Biochemist: The target is the ribosomal silencing factor RsfS: MAATARAIDLARAAAAAAQDKLATDVMAIDVSDQLALTDVFVIASAESERQVSAVVDAVEERLHELQAKPIRREGQREGRWVLLDFGDIVVHVQHEEDREFYALERLWRDCPPIDLDEA

The starting design is a 63-residue minibinder: GNAPELFIELSLAYRNFLKLAKKKGLSSPLRKEVYNIAKEARENGASTWKKAAEDIEKIIEAA

This is the structural model for those sequences.
């Protein structure tokens, strides 16, 4: 099963918003074949808790423009790993230390990446 | 633990179940039961994710 066109559009928009706030190591993974509950994980890194918060805000704002609001927001208080559940996609914004420690992309390395560079 | 960590734990339990179900040809009713555990946990919130993951893991062990 492949991620829907809607999920891919949301994932690309979320990734672009994160990159506009200077997030690093931004990637999107089509997890739809292994997780029937959502189609895409977007993962982004930031150098500080303040930047994590800025990336989270930018992602929420951008997806709101596309008529997607988070069903759930977790980890905001601690500010090192924030999870945004939009239903069709889940966005992980992590402080770079947590990104390195948890290495979420390795857990789903069997899954195909979504191309964020269309040009 | 941290709620994002619990989401990953639940996601991995679900994925591990799906891999086992494909390998052993587990029944459609069992697959639906596990899907409903995960779906309800996601709808009910982070306080339920650890138990949901544990429930799925027990089903894996019994299969």
């Amino acid at each position: 099963m492949a991620a829907t066109a809607r999920a891919i559009d949301l994932a690309r928009a979320a990734a672009a918003a994160a990159q506009d706030k200077l997030a690093t190591d931004v990637m999107a993974i089509d997890v739809s074949d292994q997780l029937a509950l959502t189609d895409v994980f977007v993962i982004a890194s930031a150098e500080s808790e303040r930047q994590v918060s800025a990336v989270v805000d930018a992602v929420e704002e951008r997806l709101h423009e596309l008529q997607a609001k988070p069903i759930r927001r977790e980890g905001q208080r601690e500010g090192r790993w924030v999870l945004l559940d939009f239903g069709d996609i889940v966005v992980h914004v992590q402080h770079e230390e947590d990104r390195e420690f948890y290495a979420l992309e390795r857990l789903w390395r069997d899954c195909p990446p979504i191309d964020l560079d269309e040009a | 633990g941290n709620a994002p960590e619990l989401f990953i734990e639940l996601s991995l339990a679900y994925r591990n179940f799906l891999k086992l179900a494909k390998k052993k040809g587990l029944s459609s009713p069992l697959r639906k039961e596990v899907y409903n555990i995960a779906k309800e946990a996601r709808e009910n919130g982070a306080s339920t994710w650890k138990k949901a993951a544990e429930d799925i893991e027990k089903i894996i062990e019994a299969a």

Where do they meet?

Structural biologist: The binder's first helix lies against a largely hydrophobic patch, formed by the target's strand residues Phe41, Trp81, Leu83 and Val90 and helical residues Leu104, Leu107 and Trp108. Its second helix meets a target loop around Leu37, and its third reaches Arg72 and Glu74. All structures and binding verdicts here are computed, not measured.

Biochemist: Binder Ser11, in the first helix, sits against the target's Leu35 and Trp108. Is Ser11 to Met a predicted upgrade or downgrade?

Structural biologist: An upgrade, and this candidate becomes the incumbent. Methionine keeps both neighbors, and its longer, nonpolar side chain probably fills the space between them better than a small hydroxyl group does.

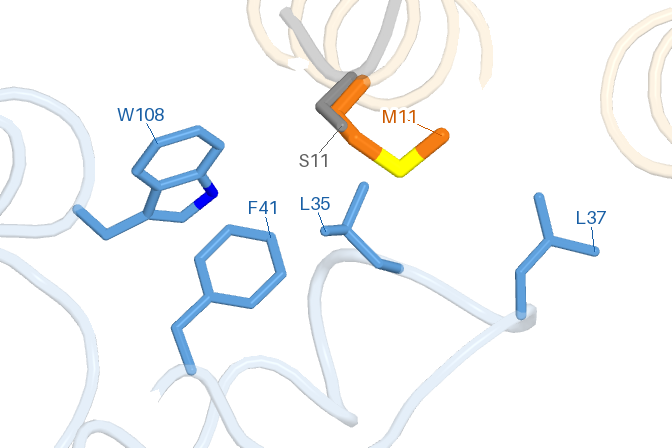
Ser11 to Met, with the old side chain in gray, the new one in orange, and the target's Leu35, Leu37, Phe41 and Trp108 in blue. Only one of the repeated predictions is pictured each time, with dashes for its possible hydrogen bonds; the text follows the consensus of the predictions, so the two can differ.

Biochemist: In the same helix, Pro4 nestles against the target's Glu74, Gly75, Trp81 and Leu83, while Tyr14 touches Ala36 and Leu37. Do Pro4 to Ile and Tyr14 to Glu together cost us predicted binding?

Structural biologist: Yes, a great deal. Ile4 trades Gly75 for Val82, Glu14 lies against Leu35, and binder Phe7 loses some of its aromatic contacts. A branched residue may fit poorly at position 4, or a charge may be unwelcome beside leucine; this candidate cannot separate the two.

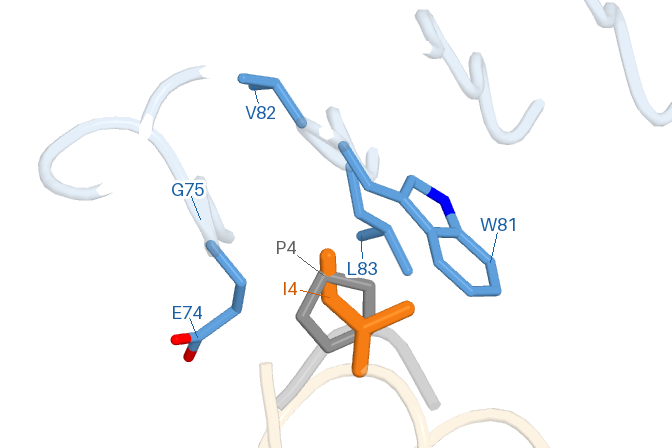
Pro4 to Ile, with the target's Glu74, Gly75, Trp81, Val82 and Leu83.

Biochemist: Binder Tyr35, in the second helix, rests on the target's Leu37. Say whether Tyr35 to Val raises predicted binding.

Structural biologist: It doesn't; it lowers it. Valine makes no lasting contact with the target, probably because it is too short to cover Leu37 as the ring does.

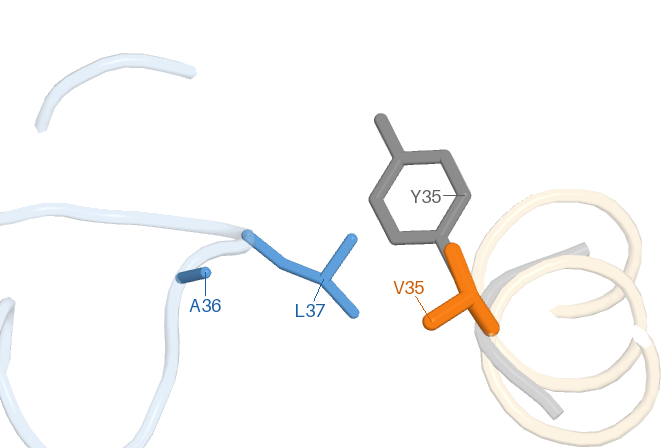
Tyr35 to Val, with the target's Ala36 and Leu37.

Biochemist: Ser28, also in the second helix, has no stable contact with the target. Could you check whether Ser28 to Glu gives a stronger predicted partner than the incumbent?

Structural biologist: No, an equivalent one, so serine stays. The glutamate finds nothing on the target to pair with.

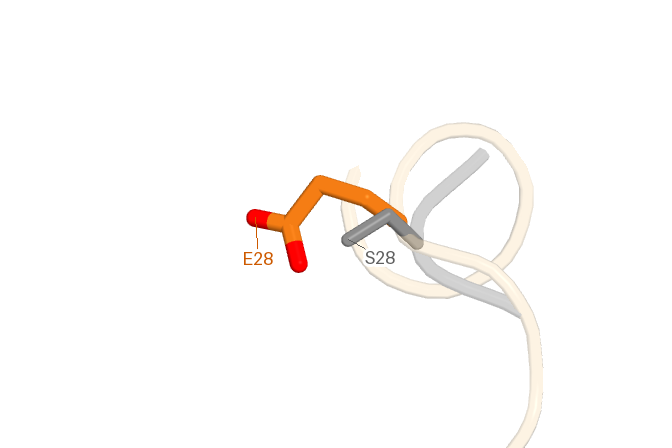
Ser28 to Glu, with no target residue close enough to be drawn.

Biochemist: Leu18, in the first helix, only grazes the target's Gln34, Leu35 and Ala36. Tell me if Leu18 to Asn compromises binding in the model.

Structural biologist: It doesn't; it strengthens it, and we carry Asn18 forward. Its amide hydrogen-bonds to the backbone of Gln34, although binder Arg15 gives up a hydrogen bond to that residue. Exposed loop backbone plausibly suits a polar partner better than a loosely placed leucine.

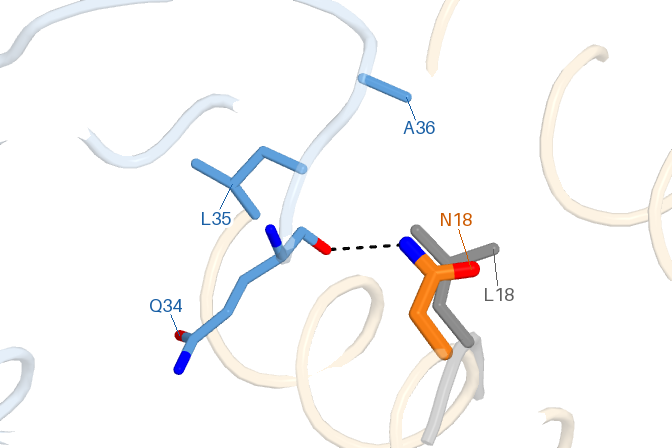
Leu18 to Asn, with the target's Gln34, Leu35 and Ala36.

Biochemist: Binder Glu5 touches the target's Tyr102, and Tyr35 touches Leu37. Arg42, in the second helix, forms a salt bridge with Asp85 and hydrogen bonds involving Leu37, Gly87 and Arg72. Are Glu5 to Tyr, Tyr35 to Phe and Arg42 to Ala together a predicted upgrade or downgrade?

Structural biologist: A severe downgrade. The candidate has no reliable placement on the target, so I cannot describe new contacts. Alanine may leave a gap where arginine reaches across, but any of the three substitutions could contribute.

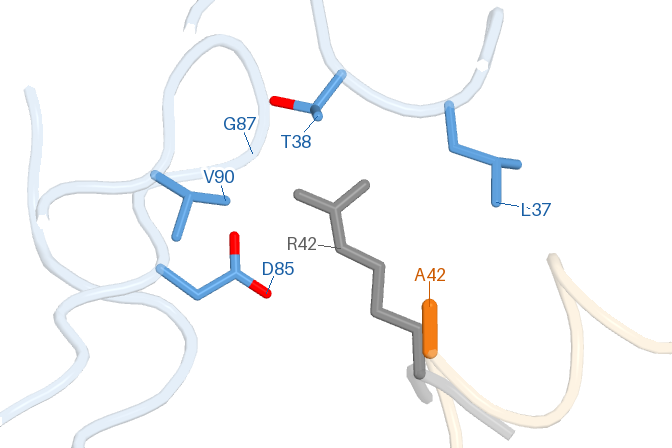
Arg42 to Ala, with the target's Leu37, Thr38, Asp85, Gly87 and Val90.

Biochemist: Ile8, in the first helix, sits against the target's Trp81, Leu104 and Trp108, and Arg42 still holds its polar network. Does pairing Ile8 to Met with Arg42 to Leu cost anything in predicted binding?

Structural biologist: No, it gains binding, and this is the new incumbent. Met8 keeps those neighbors and also reaches Phe41. Leu42 loses the salt bridge but lies against Leu37, and its backbone still hydrogen-bonds to Arg72. Better nonpolar packing may explain the gain, though neither substitution can claim it alone.

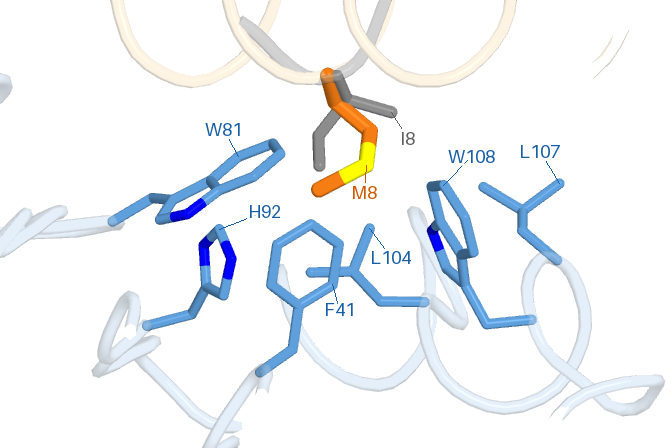
Ile8 to Met, with the target's Phe41, Trp81, Leu104 and Trp108 among the surrounding residues.

Biochemist: Binder Phe7 contacts the target's Phe41, Leu83, Val90 and His92, while Glu43, in the second helix, just brushes Arg72. Say whether Phe7 to Asn with Glu43 to Gln raises predicted binding.

Structural biologist: It doesn't; it lowers it sharply, leaving no dependable model of the complex. I suspect Asn7, since a small polar amide is a poor replacement for a ring on hydrophobic strands, but it is not tested alone.

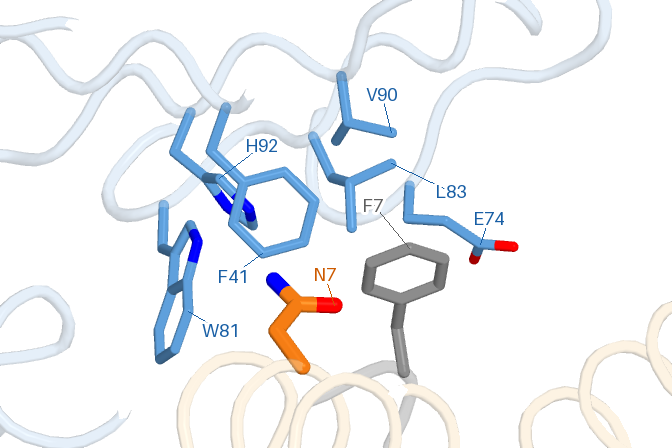
Phe7 to Asn, with the target's Phe41, Leu83, Val90 and His92 among the surrounding residues.

Biochemist: Binder Glu33 and Asn44 make no steady target contacts, and Trp49, in the third helix, leans on Arg72 and Glu74. Do Glu33 to Lys, Asn44 to Leu and Trp49 to Tyr make a stronger predicted partner?

Structural biologist: No, an equivalent one, and the incumbent stays. Lys33 and Leu44 remain out of contact, while Tyr49 hydrogen-bonds to Glu74. That bond may roughly offset the lost tryptophan packing.

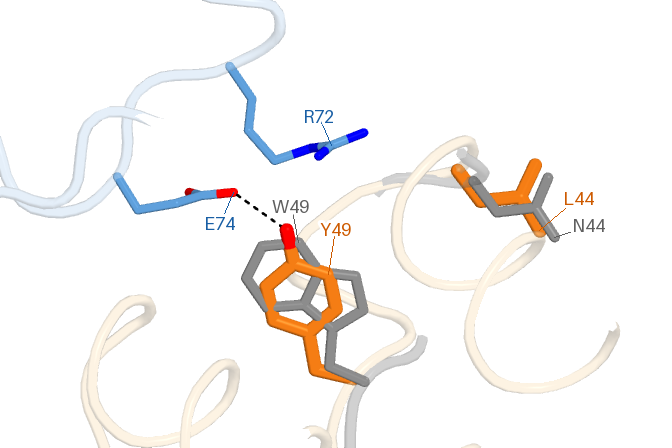
Trp49 to Tyr and Asn44 to Leu, with the target's Arg72 and Glu74.

Biochemist: Ala46, in the third helix, makes glancing contact with the target's Glu74. Tell me if Ala46 to Gly compromises predicted binding.

Structural biologist: Yes, binding is compromised. Glycine loses that touch, which seems too little to explain the result. Its extra flexibility may unsettle the helix.

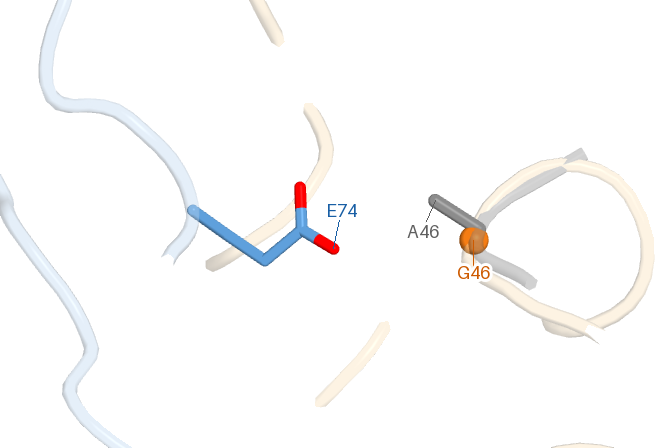
Ala46 to Gly, with the target's Glu74.

Biochemist: Binder Tyr14 now lies on the target's Leu35 and Leu37, Asn16 has no regular partner, and Glu43 skims Arg72. Are Tyr14 to Ser, Asn16 to Asp and Glu43 to Asp a predicted upgrade or downgrade?

Structural biologist: An upgrade, so all three join the incumbent. Ser14 only brushes the loop, Asp16 stays out of contact, and Asp43 still skims Arg72. Binder Ala38 now meets Leu37, perhaps because removing the ring lets the loop settle closer, but the contacts don't clearly explain the gain.

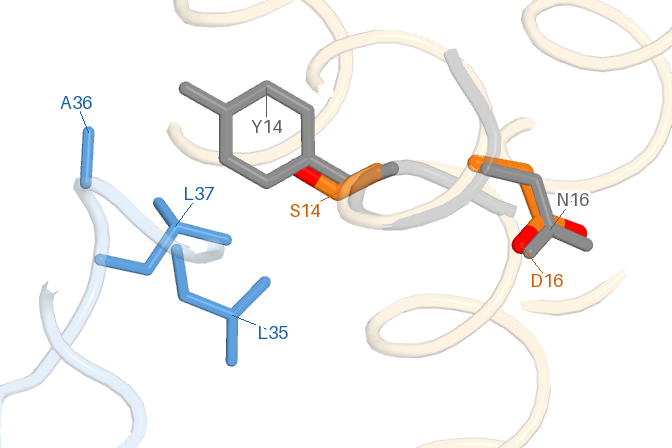
Tyr14 to Ser and Asn16 to Asp, with the target's Leu35, Ala36 and Leu37.

Biochemist: Binder Met8 sits among the target's Phe41, Trp81, Leu104 and Trp108, Lys19 forms a salt bridge with Asp110, and Leu42 touches Leu37. Do Met8 to Tyr, Lys19 to Gln and Leu42 to Trp cost us predicted binding?

Structural biologist: Yes, much of it is lost. Tyr8 abandons the three aromatic residues and lies against Tyr102, Leu104 and Leu107, and Gln19 loses the salt bridge. Trp42 reaches more of the target, but binder Pro4, Phe7 and Leu12 all shed contacts. The bulky rings may displace the first helix, though the blame cannot be divided.

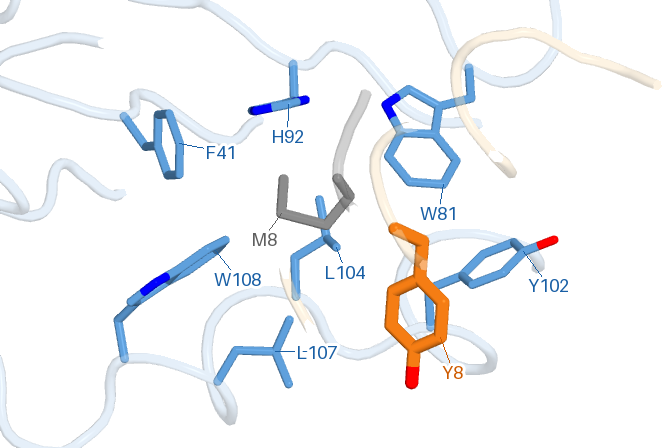
Met8 to Tyr, with the target's Phe41, Trp81, Tyr102, Leu104, Leu107 and Trp108 among the surrounding residues.

Biochemist: Binder Pro4 still sits against the target's Glu74, Gly75, Trp81 and Leu83. Say whether Pro4 to Tyr, on its own, raises predicted binding.

Structural biologist: It doesn't; it lowers it drastically, and no convincing bound arrangement emerges. Proline is compact and suits the start of a helix, whereas tyrosine probably cannot fit the same niche.

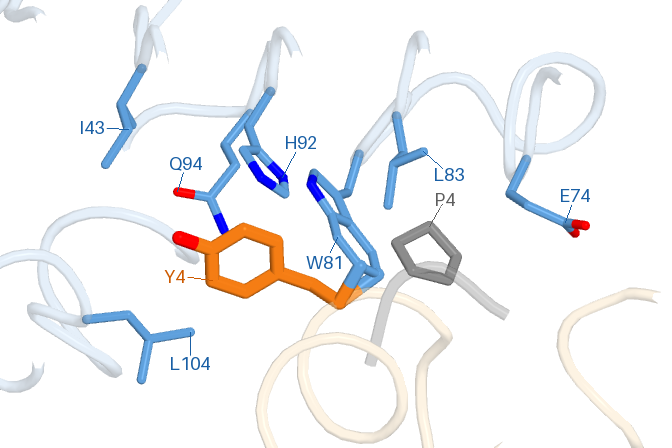
Pro4 to Tyr, with the target's Glu74, Trp81, Leu83 and His92 among the surrounding residues.

Biochemist: Binder Phe7 covers the target's Leu83, Val90 and His92, Leu12 meets Leu107 and Trp108, and Lys19 pairs with Asp110. Could Phe7 to Leu, Leu12 to Ile and Lys19 to Leu give a stronger predicted partner?

Structural biologist: No, a far weaker one. Leu7 retains only Leu83, Ile12 hardly reaches its neighbors, and Leu19 swaps the salt bridge for contact with Gln34. Both binder methionines lose contacts too. Staying hydrophobic seems insufficient when shape changes, although the lost charge pair may also matter.

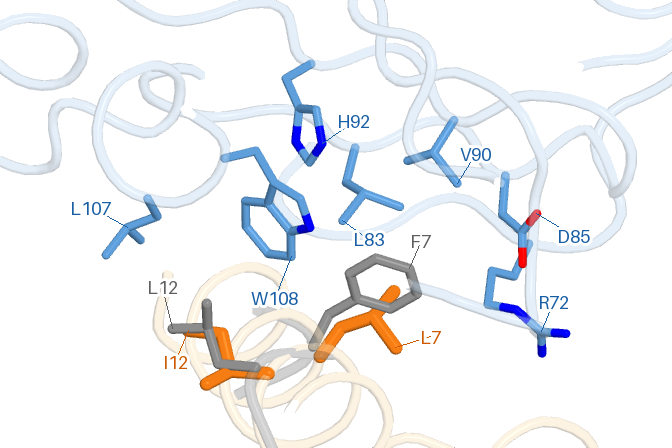
Phe7 to Leu and Leu12 to Ile, with the target's Leu83, Val90, His92, Leu107 and Trp108 among the surrounding residues.

Biochemist: Back to binder Pro4, in its niche by the target's Gly75 and Trp81. Tell me if Pro4 to Phe compromises predicted binding.

Structural biologist: Yes, badly. The ring keeps Trp81 but leaves Glu74, Gly75 and Leu83 for Tyr102 and Leu104. Together with the isoleucine and tyrosine candidates, this suggests the niche has little room for anything larger than proline.

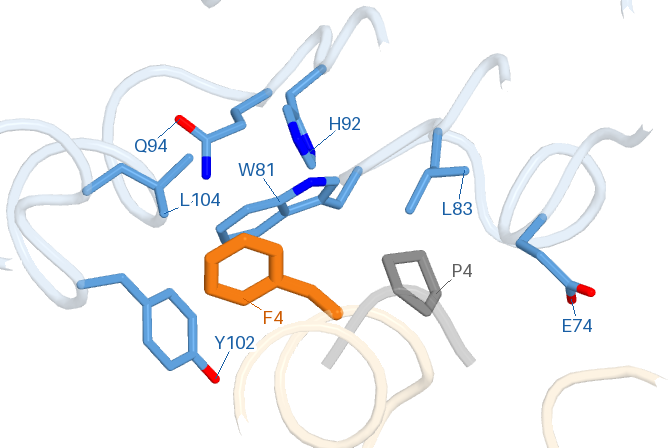
Pro4 to Phe, with the target's Glu74, Trp81, Leu83, Tyr102 and Leu104 among the surrounding residues.

Biochemist: In the second helix, Lys39 rests against the target's Leu37 and Asp43 grazes Arg72. Is Lys39 to Ala with Asp43 to Glu a predicted upgrade or downgrade?

Structural biologist: Neither; a sideways move, so we keep the incumbent. Ala39 and Glu43 only brush those same partners. Both positions appear peripheral.

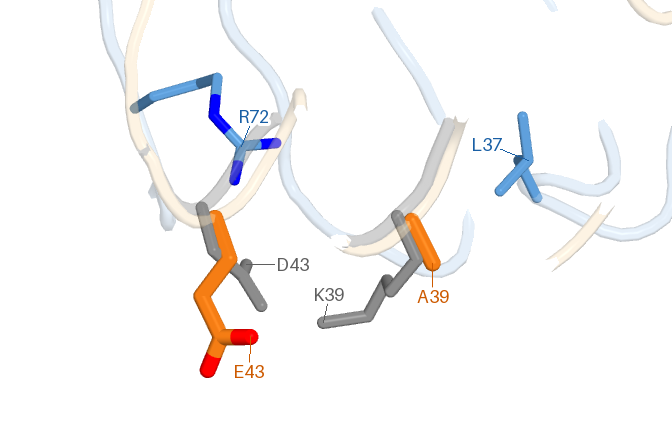
Lys39 to Ala and Asp43 to Glu, with the target's Leu37 and Arg72.

Biochemist: Binder Leu42 touches the target's Leu37, with a backbone hydrogen bond to Arg72. Does Leu42 to Phe cost anything in predicted binding?

Structural biologist: Yes, the loss is large. Phe42 keeps both interactions, but binder Met11 and Ala38 lose touch with Leu37. A rigid ring may push the loop away where leucine or a flexible arginine fits, which would also agree with the tryptophan candidate.

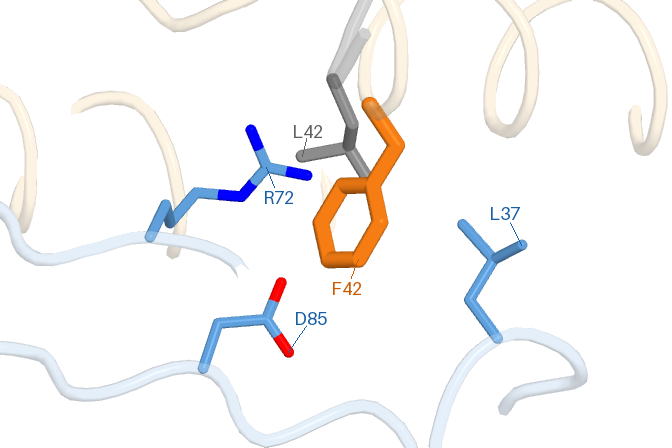
Leu42 to Phe, with the target's Leu37, Arg72 and Asp85.

Biochemist: Binder Arg15 lies against the target's Gln34 and Trp108 and hydrogen-bonds to the Leu107 backbone. Asn18 bonds to the Gln34 backbone, and Lys19 pairs with Asp110. Say whether Arg15 to Leu, Asn18 to Arg and Lys19 to Arg raise predicted binding.

Structural biologist: They don't; they lower it steeply, and the binder's position becomes uncertain. Leucine cannot make Arg15's side-chain hydrogen bond, and arginine may be too long to replace Asn18, but the individual effects are unresolved.

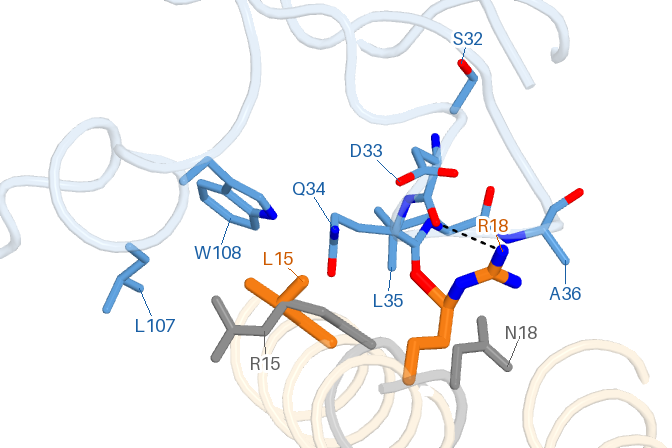
Asn18 to Arg and Arg15 to Leu, with the target's Asp33, Gln34, Leu107 and Trp108 among the surrounding residues.

Biochemist: Which design comes out best, and what does this target want?

Structural biologist: The best carries Ile8 to Met, Ser11 to Met, Tyr14 to Ser, Asn16 to Asp, Leu18 to Asn, Arg42 to Leu and Glu43 to Asp. It is predicted to bind far better than the start, with a confidently modelled interface: GNAPELFMELMLASRDFNKLAKKKGLSSPLRKEVYNIAKEALDNGASTWKKAAEDIEKIIEAA

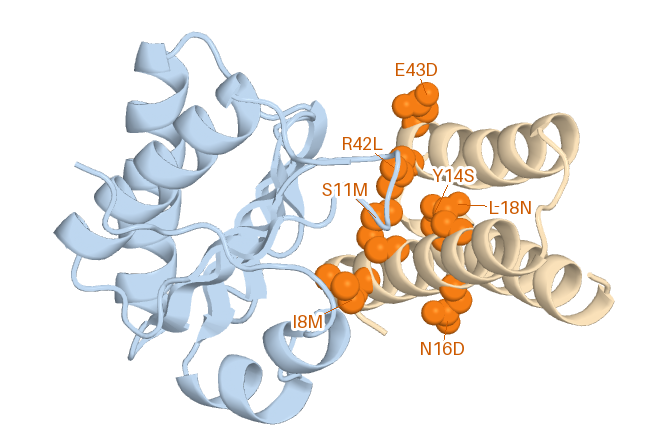
The whole final complex, with the target in pale blue, the binder in pale orange, and side chains that differ from the start as orange spheres.

Structural biologist: The predictions favor a first helix closely fitted to the hydrophobic patch. That means compact Pro4 by the target's Gly75 and Trp81, aromatic Phe7 over Leu83 and Val90, flexible Met8 and Met11 against Phe41 and Trp108, and Leu12 beside Leu107. At the rim they favor polar partners: binder Arg15 and Asn18 for target backbone, and Lys19 and Lys22 for Asp110 and Asp33. The target's Leu37 is well served by binder Tyr35 and Leu42, while position 14 can be small.

Single substitutions support Met11, Asn18 and keeping Pro4, Tyr35 and Ala46; most other preferences rest on combined changes or modelled contacts. The predictions argue against aromatic rings at binder positions 4 and 42, a short side chain at 35 and glycine at 46, and more tentatively against tyrosine at 8, shrinking Phe7 or stripping the rim of its polar contacts.